# Reading an antibody interface on a DUF2624 protein

The starting design is an antibody Fv set against a largely helical surface of a DUF2624 domain-containing protein from Bacillaceae. All structures and outcomes here are computed predictions, and none has been measured.

Target: MNPIVRQMVNQKIRNLTVKELIKLGRENNISLTVKQATAVLNILQDQPFDIGNKNIVLNVNNQLKQLDPALYKKARQLLKPYESYLDYSLD

Starting design: VH: QVQLVQSGAEVKKPGASVKVSCKASGYTSGNQLINWMRQAPGQGLEWMGWIYPDSGMTKYADKFQGRVTFTLDTSISTAYMELSRLRSDDTAVYYCARSNIFTAYLEYWGQGTLVTVSS VL: DVVMTQSPLSLPVTLGQPASISCRSSQSVDDSKDNKYLHWYLQKPGQSPQLLIYKASNRASGVPDRFSGSGSGTDFTLKISRVEAEDVGVYYCMQTLQGQGTFGQGTKLEIK

Computed backbone of the complex, before any changes:
């Protein structure tokens, strides 16, 4: 992944609000409740997140999957358009 | 519909500065960059750099480093380009354009702003 | 620094005939995932530039299918299968690899 893009994505996620995440979901035809968006952001923002680190992203995915499998599927759909720019696969 | 509307034409003297605005209407959030280009009369397009609205991060082309500054007013969805220490060869049409952060192709363009620098 | 070289710089074409524009970069503009960071724009007389082709071969919305793009690495081509009067203008290639932007010099297409 381009280091500048990696930094941009990490900064975006660090500063993302519940309102912004719900709007992003709507733009991608994914409906998120306030409770769902809050839960996602708690997992993403509770620790240093790095989109370029496969292990961190897999751990976030596992936490989401354990919390709510339907929410995990929504999160994967939101990530899908960007997966070709990652240096790893999320299978 | 996404539209980029730029400020009007400007006439400046050598040594002055100019500040061009670029207001995005419609949809303005997400993984986007606001790019700046210029085109001198009868010449090709020249990329000046971009600003990332979400964080304020900037990239400047080497030719303009030290003379150009990109800024934002996110409350009115407006990006600004300021070019200082103007010379006559800075006479050009200045464009803003939106890209995504991944491939950075310029999908939506402003109408252009003519800046004339003359003594 | 990536240098983008277009040829020809001037392209007179008879209506209905094909046209081809070459764009060459001094370095590969592909990434390791085969994303191609090469795009084509048309600037019609008196207008802002408009996107024609992104990522080497994808037509932008509303672009007629007589326009096609191809290539990889350092060598890219824009083709127009049958030139129409509305195709007049200056064509630019642009690379965007690594968050940088570089335009080619432009190819002025004119009707003979």

Numbering is sequential along each chain. Antibody residues are marked heavy or light, and all others belong to the target.

Heavy L33, W50, Y52, M57 and I101 gather around M8, while heavy D54 forms a salt bridge with K12. Heavy F102 lies against V5, Y82 and Y85, and light K33, N35 and K55 meet the stretch from S84 to L86. Each mutant is built from and compared with the baseline, the best design so far.

## Around target Y85

What does heavy F102->Y + light Q98->E do?

Predicted affinity falls sharply. The phenylalanine rested against V5, Y82 and Y85, and the glutamine grazed N2 and I4. The mutant cannot be placed reliably, so contacts cannot separate the effects of the added hydroxyl and charge.

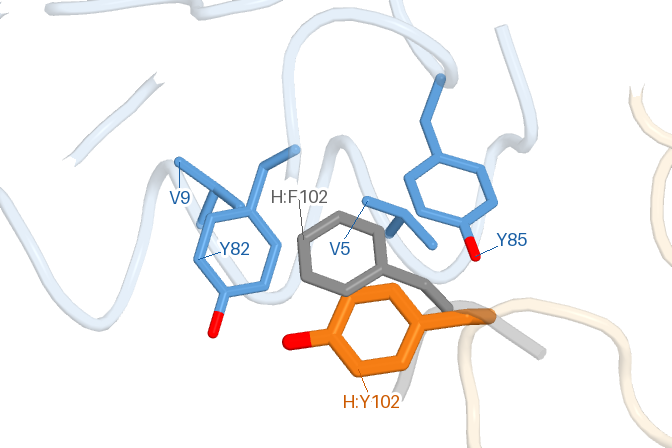
Heavy F102->Y is shown with the old side chain gray, the new one orange, and target V5, V9, Y82 and Y85 blue. In every panel, a dashed line is a polar contact in that particular model; a bond that most other predictions lack is treated as absent in the text.

How does light N35->M + light K55->F fare?

It comes out far behind in the prediction, with no dependable binding geometry. The asparagine hydrogen-bonded to the S84 backbone and the lysine to Y85. Nonpolar replacements probably forfeit both bonds.

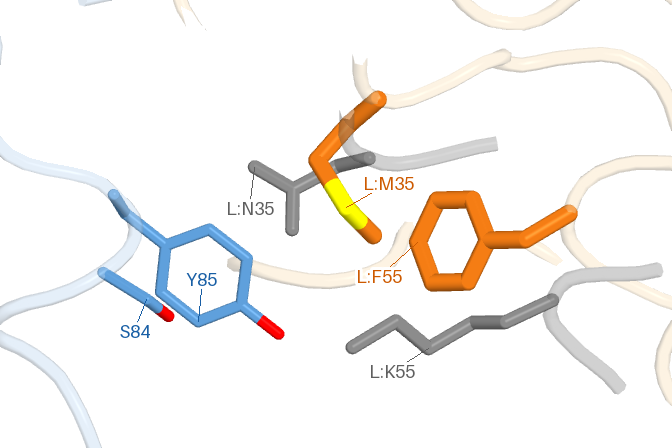
Light N35->M + light K55->F appears beside target S84 and Y85.

## The heavy loops and their light-chain neighbours

What follows from heavy S29->T + heavy T103->D?

Predicted affinity rises, making this the baseline. Where serine only brushed E27, heavy T29 hydrogen-bonds to it and touches K23. Heavy D103 keeps its predecessor's contact with Y85 and adds a hydrogen bond, as suits a carboxylate near a tyrosine. Either gain may offset the lost contacts of heavy S55 with Q11 and heavy M57 with M8.

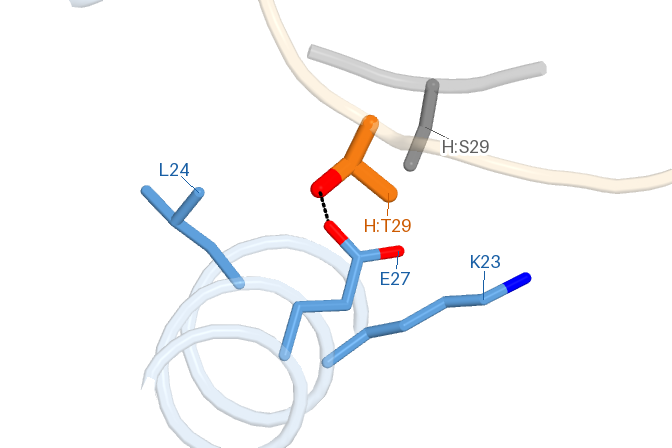
Heavy S29->T is drawn with target K23, L24 and E27.

Where does heavy T29->S + light N35->D land?

Far behind in the prediction, and without a reliable pose. Light N35 hydrogen-bonded to S84 and leaned on Y85. The starting design docked with heavy S29, so suspicion falls on the aspartate, which lacks the amide's hydrogen-bond donor.

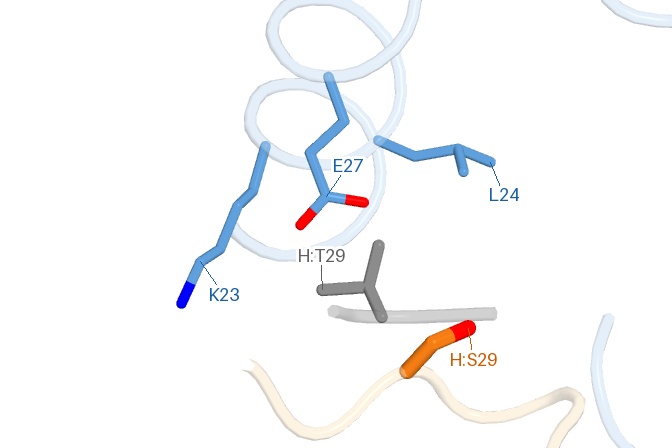
Heavy T29->S is overlaid on the earlier pose near target K23, L24 and E27.

What happens with heavy Y52->R + heavy D103->F?

Predicted affinity falls steeply. A charge replaces the ring against M8, and the side chain bonded to Y85 becomes nonpolar. Either could hurt, but the mutant's placement is too uncertain to tell.

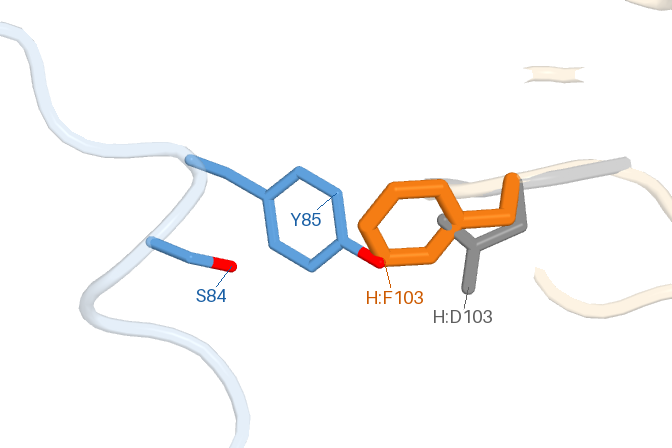
Heavy D103->F is laid onto the earlier pose beside target S84 and Y85.

How does heavy Y27->E + heavy F102->V compare?

It comes out behind in the prediction. The tyrosine lay against K23 and E27, whereas the glutamate forms a salt bridge with K23 but sits near the like charge of target E27. Heavy V102 keeps Y82 and Y85 but loses V5 and V9. Repulsion or reduced packing may outweigh the gains, which include a hydrogen bond from heavy Y52 to the M8 backbone.

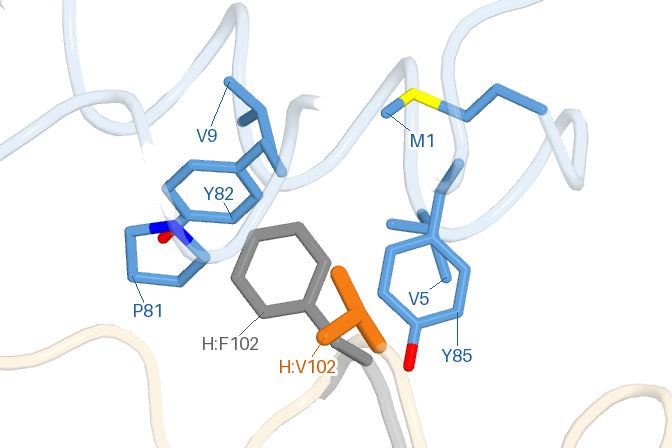
Heavy F102->V is shown among target V5, V9, Y82 and Y85.

What is the effect of heavy Y27->N + heavy Y52->R?

Predicted affinity falls a long way, and no trustworthy pose emerges. The rings that met K23, E27 and M8 are gone. Both mutants carrying heavy R52 fare badly, suggesting that arginine suits the M8 patch poorly, though neither isolates it.

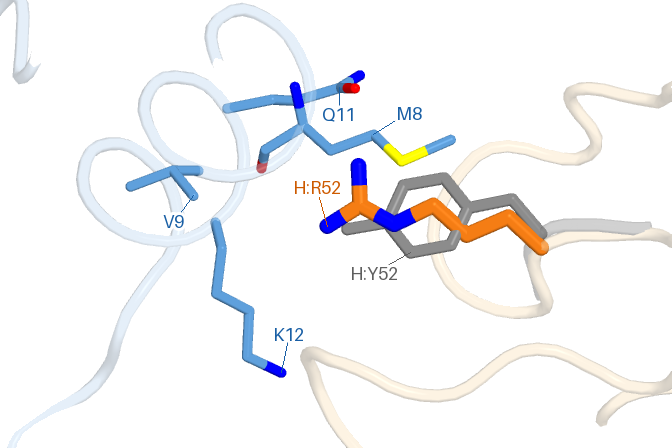
Heavy Y52->R is superimposed on the earlier pose by target M8, V9, Q11 and K12.

And heavy T28->H + heavy D103->I?

This pair finishes far behind in the prediction, its position unresolved. Heavy T28 only skimmed E27, so the likelier cost is isoleucine's inability to keep the aspartate's hydrogen bond to Y85.

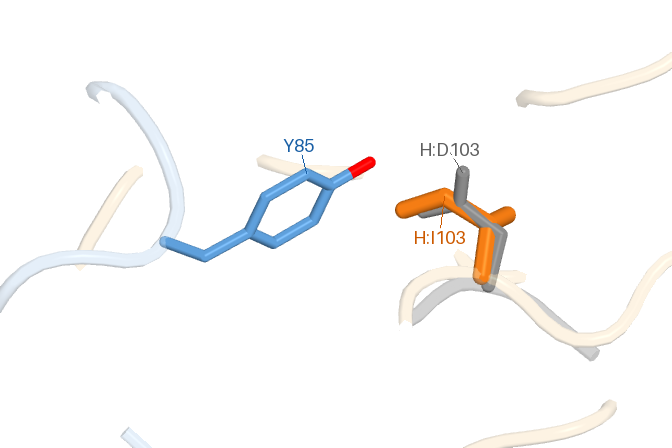
Heavy D103->I is overlaid on the earlier pose next to target Y85.

What comes of heavy Y27->N + light K55->Y?

Predicted affinity falls greatly. Asparagine offers less surface to K23 and E27, and a bulky tyrosine may not reproduce the lysine's bond to Y85. Without a credible pose, both explanations are tentative.

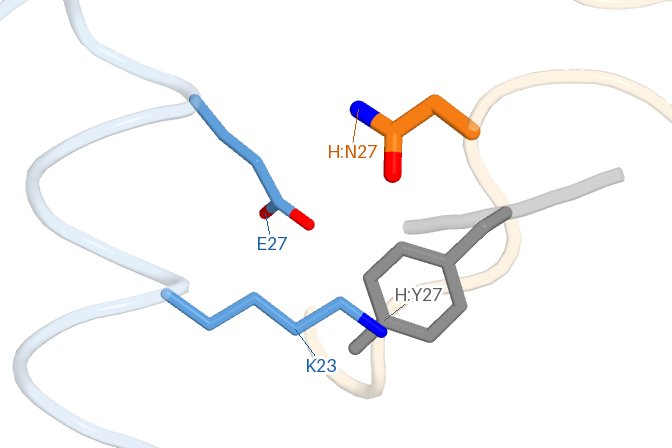
Heavy Y27->N appears with target K23 and E27.

Which way does heavy T29->S + heavy N31->L move the design?

It comes out ahead in the prediction and becomes the baseline, retaining heavy D103. Heavy S29 trades the threonine's contacts with K23 and E27 for a hydrogen bond from its own backbone to K12. Heavy L31 lies against K12 as asparagine did, perhaps better matching the lysine's hydrocarbon stem. Heavy Y52 also gains a bond to the M8 backbone, heavy S55 regains Q11, and heavy M57 regains M8. Neither substitution can take sole credit.

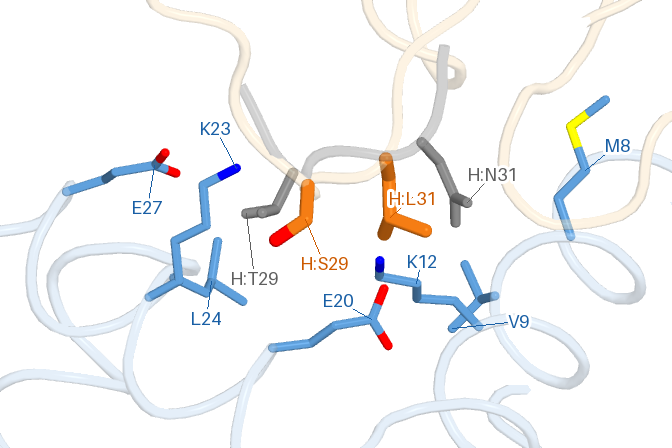
Heavy T29->S + heavy N31->L is drawn with target residues including M8, K12, K23 and E27.

## The tip of heavy CDR3

What does heavy F102->Y + heavy D103->E change?

Predicted affinity falls. Tyrosine keeps V5, Y82 and Y85 but loses V9, while glutamate preserves the hydrogen bond to Y85 and also rests against it. The extra hydroxyl or the longer acid may disturb a close fit.

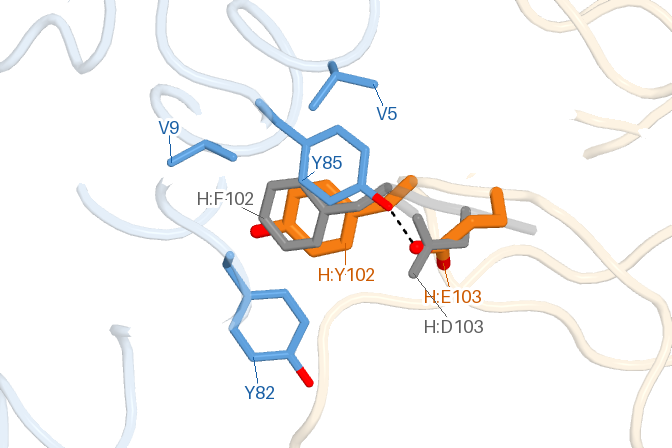
Heavy F102->Y + heavy D103->E is shown against target V5, V9, Y82 and Y85.

How does heavy F102->I + light K55->I perform?

The prediction puts it far behind. Heavy I102, like valine, reaches Y82 and Y85 but misses V5 and V9. Light I55 merely grazes Y85, where lysine made a hydrogen bond. Hydrophobic character alone seems insufficient for this pair of positions.

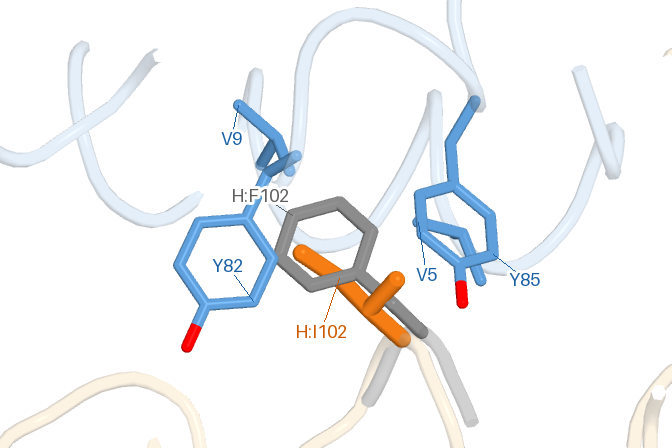
Heavy F102->I appears among target V5, V9, Y82 and Y85.

What about heavy F102->M + light K55->S?

Predicted affinity falls sharply, and the antibody is modelled in a different pose. Heavy M102 meets N59, N62 and Q63 instead of the valines and tyrosines, and light S55 has no lasting contact. Removing both the ring and the bond to Y85 may leave too little to favor the original site.

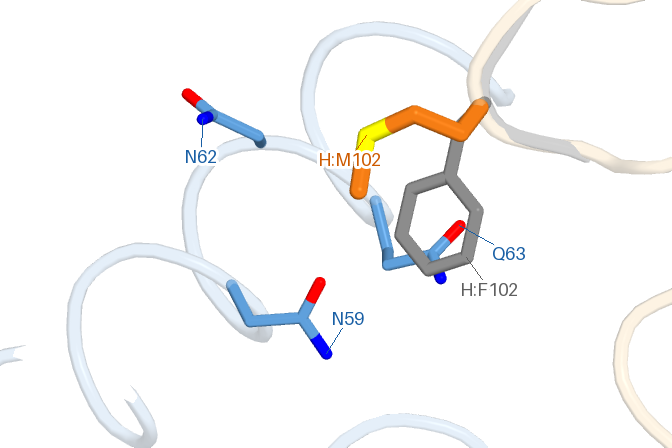
Heavy F102->M is shown by target N59, N62 and Q63, with the old binder laid onto the new pose.

## The CDR1 loops and the rim

Where does heavy G30->R + light D31->N rank?

It comes out far behind in the prediction and cannot be docked with confidence. The original residues only brushed K12 and Y85, respectively, so their contacts do not explain the drop. Arginine might crowd the loop or repel K12.

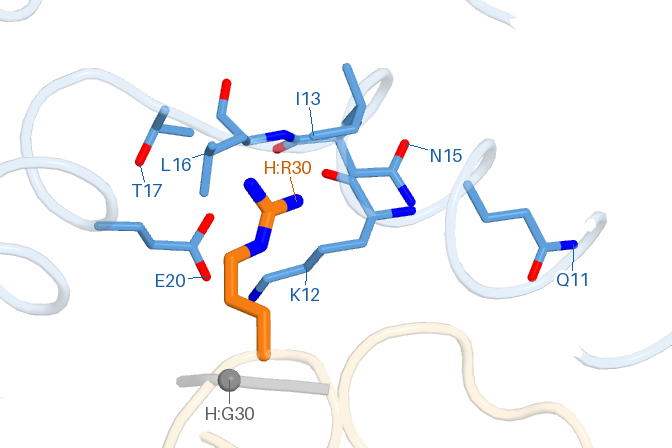
Heavy G30->R is overlaid on the earlier pose near target K12, N15 and E20.

What results from heavy T28->N + light G99->T?

Predicted affinity holds about level, and the baseline stays. Heavy N28 loosens the contact with E27, while light T99 skims V5 as well as N2. Heavy Y27 gains contact with E27 and light Q98 with N2, so small changes may cancel.

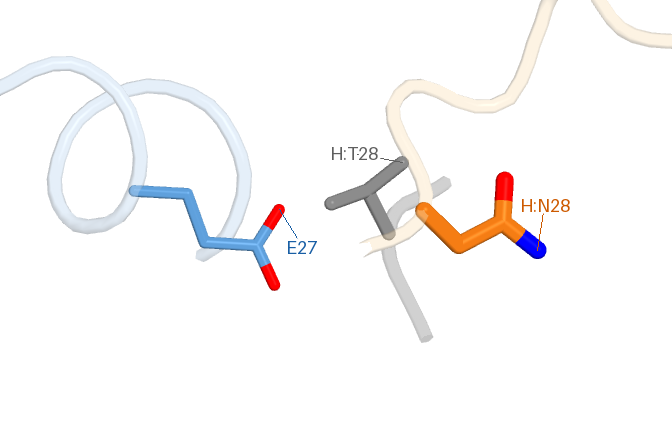
Heavy T28->N is drawn beside target E27.

How does heavy N100->T + light D31->S turn out?

It ends up behind in the prediction. Neither residue at heavy position 100 steadily touches the target, and light S31 loses a faint contact with Y85. Light N35 also loses its hydrogen bond to S84, suggesting an indirect effect on loop shape.

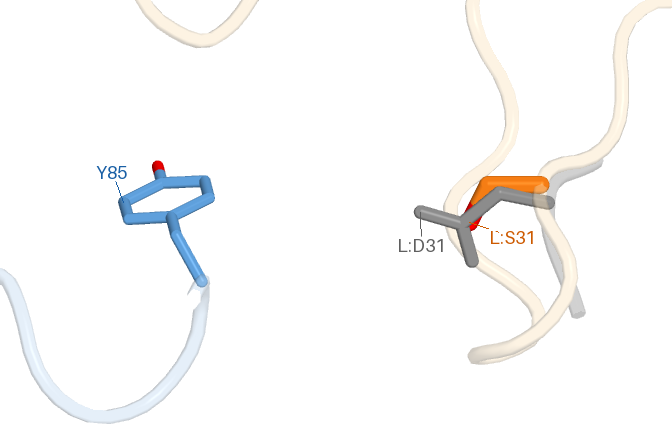
Light D31->S appears with target Y85.

What does heavy L31->D + light Y37->F bring?

A large fall in predicted affinity. Although opposite in charge to K12, heavy D31 scarcely reaches it, and the bonds from heavy Y52 to M8 and heavy S55 to Q11 disappear. Light F37 still lies against Y85, and heavy Y27 gains a bond to E27. The pattern points toward the lost leucine, though the missing hydroxyl may also matter.

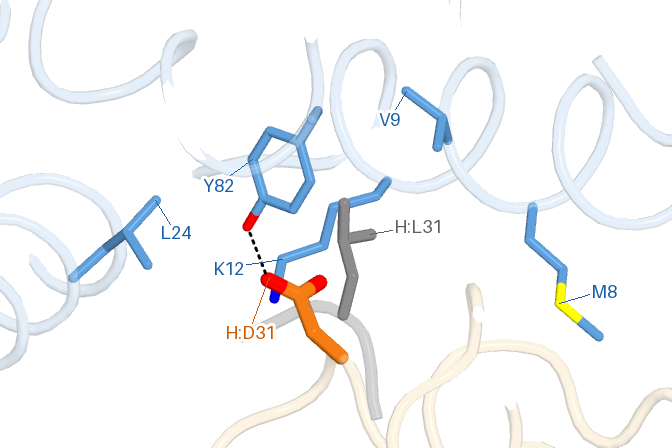
Heavy L31->D is shown with target M8, V9, K12, L24 and Y82.

## The whole interface

The best design carries heavy N31->L + heavy T103->D, with heavy position 29 back at serine. It comes out far ahead of the start in the prediction, and its interface is modelled with moderate confidence.

Final design: VH: QVQLVQSGAEVKKPGASVKVSCKASGYTSGLQLINWMRQAPGQGLEWMGWIYPDSGMTKYADKFQGRVTFTLDTSISTAYMELSRLRSDDTAVYYCARSNIFDAYLEYWGQGTLVTVSS VL: DVVMTQSPLSLPVTLGQPASISCRSSQSVDDSKDNKYLHWYLQKPGQSPQLLIYKASNRASGVPDRFSGSGSGTDFTLKISRVEAEDVGVYYCMQTLQGQGTFGQGTKLEIK

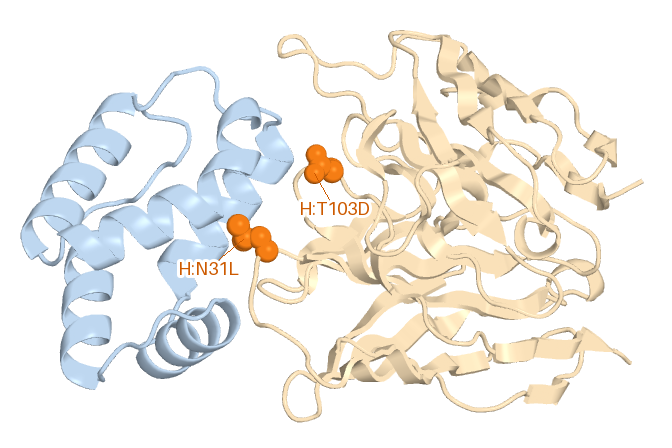
The final complex shows the target in pale blue, the antibody in pale orange, and side chains that differ from the start as orange spheres.

The predictions favor a nonpolar and aromatic cluster around M8, supplied by heavy L33, W50, Y52, M57 and I101. At K12, they favor heavy L31 for packing alongside the salt bridge from heavy D54. Heavy position 102 is best served by phenylalanine, the only residue tried there that is seen to span V5, V9, Y82 and Y85. Around S84 and Y85, the preferred partners are the hydrogen-bonding side chains of heavy D103, light N35 and light K55, with the ring of light Y37 beside them.

The predictions argue against stripping out those polar groups, shrinking heavy F102, placing arginine at heavy position 30 or 52, or putting aspartate at heavy position 31. Because the substitutions came in pairs, each single-position preference remains an inference.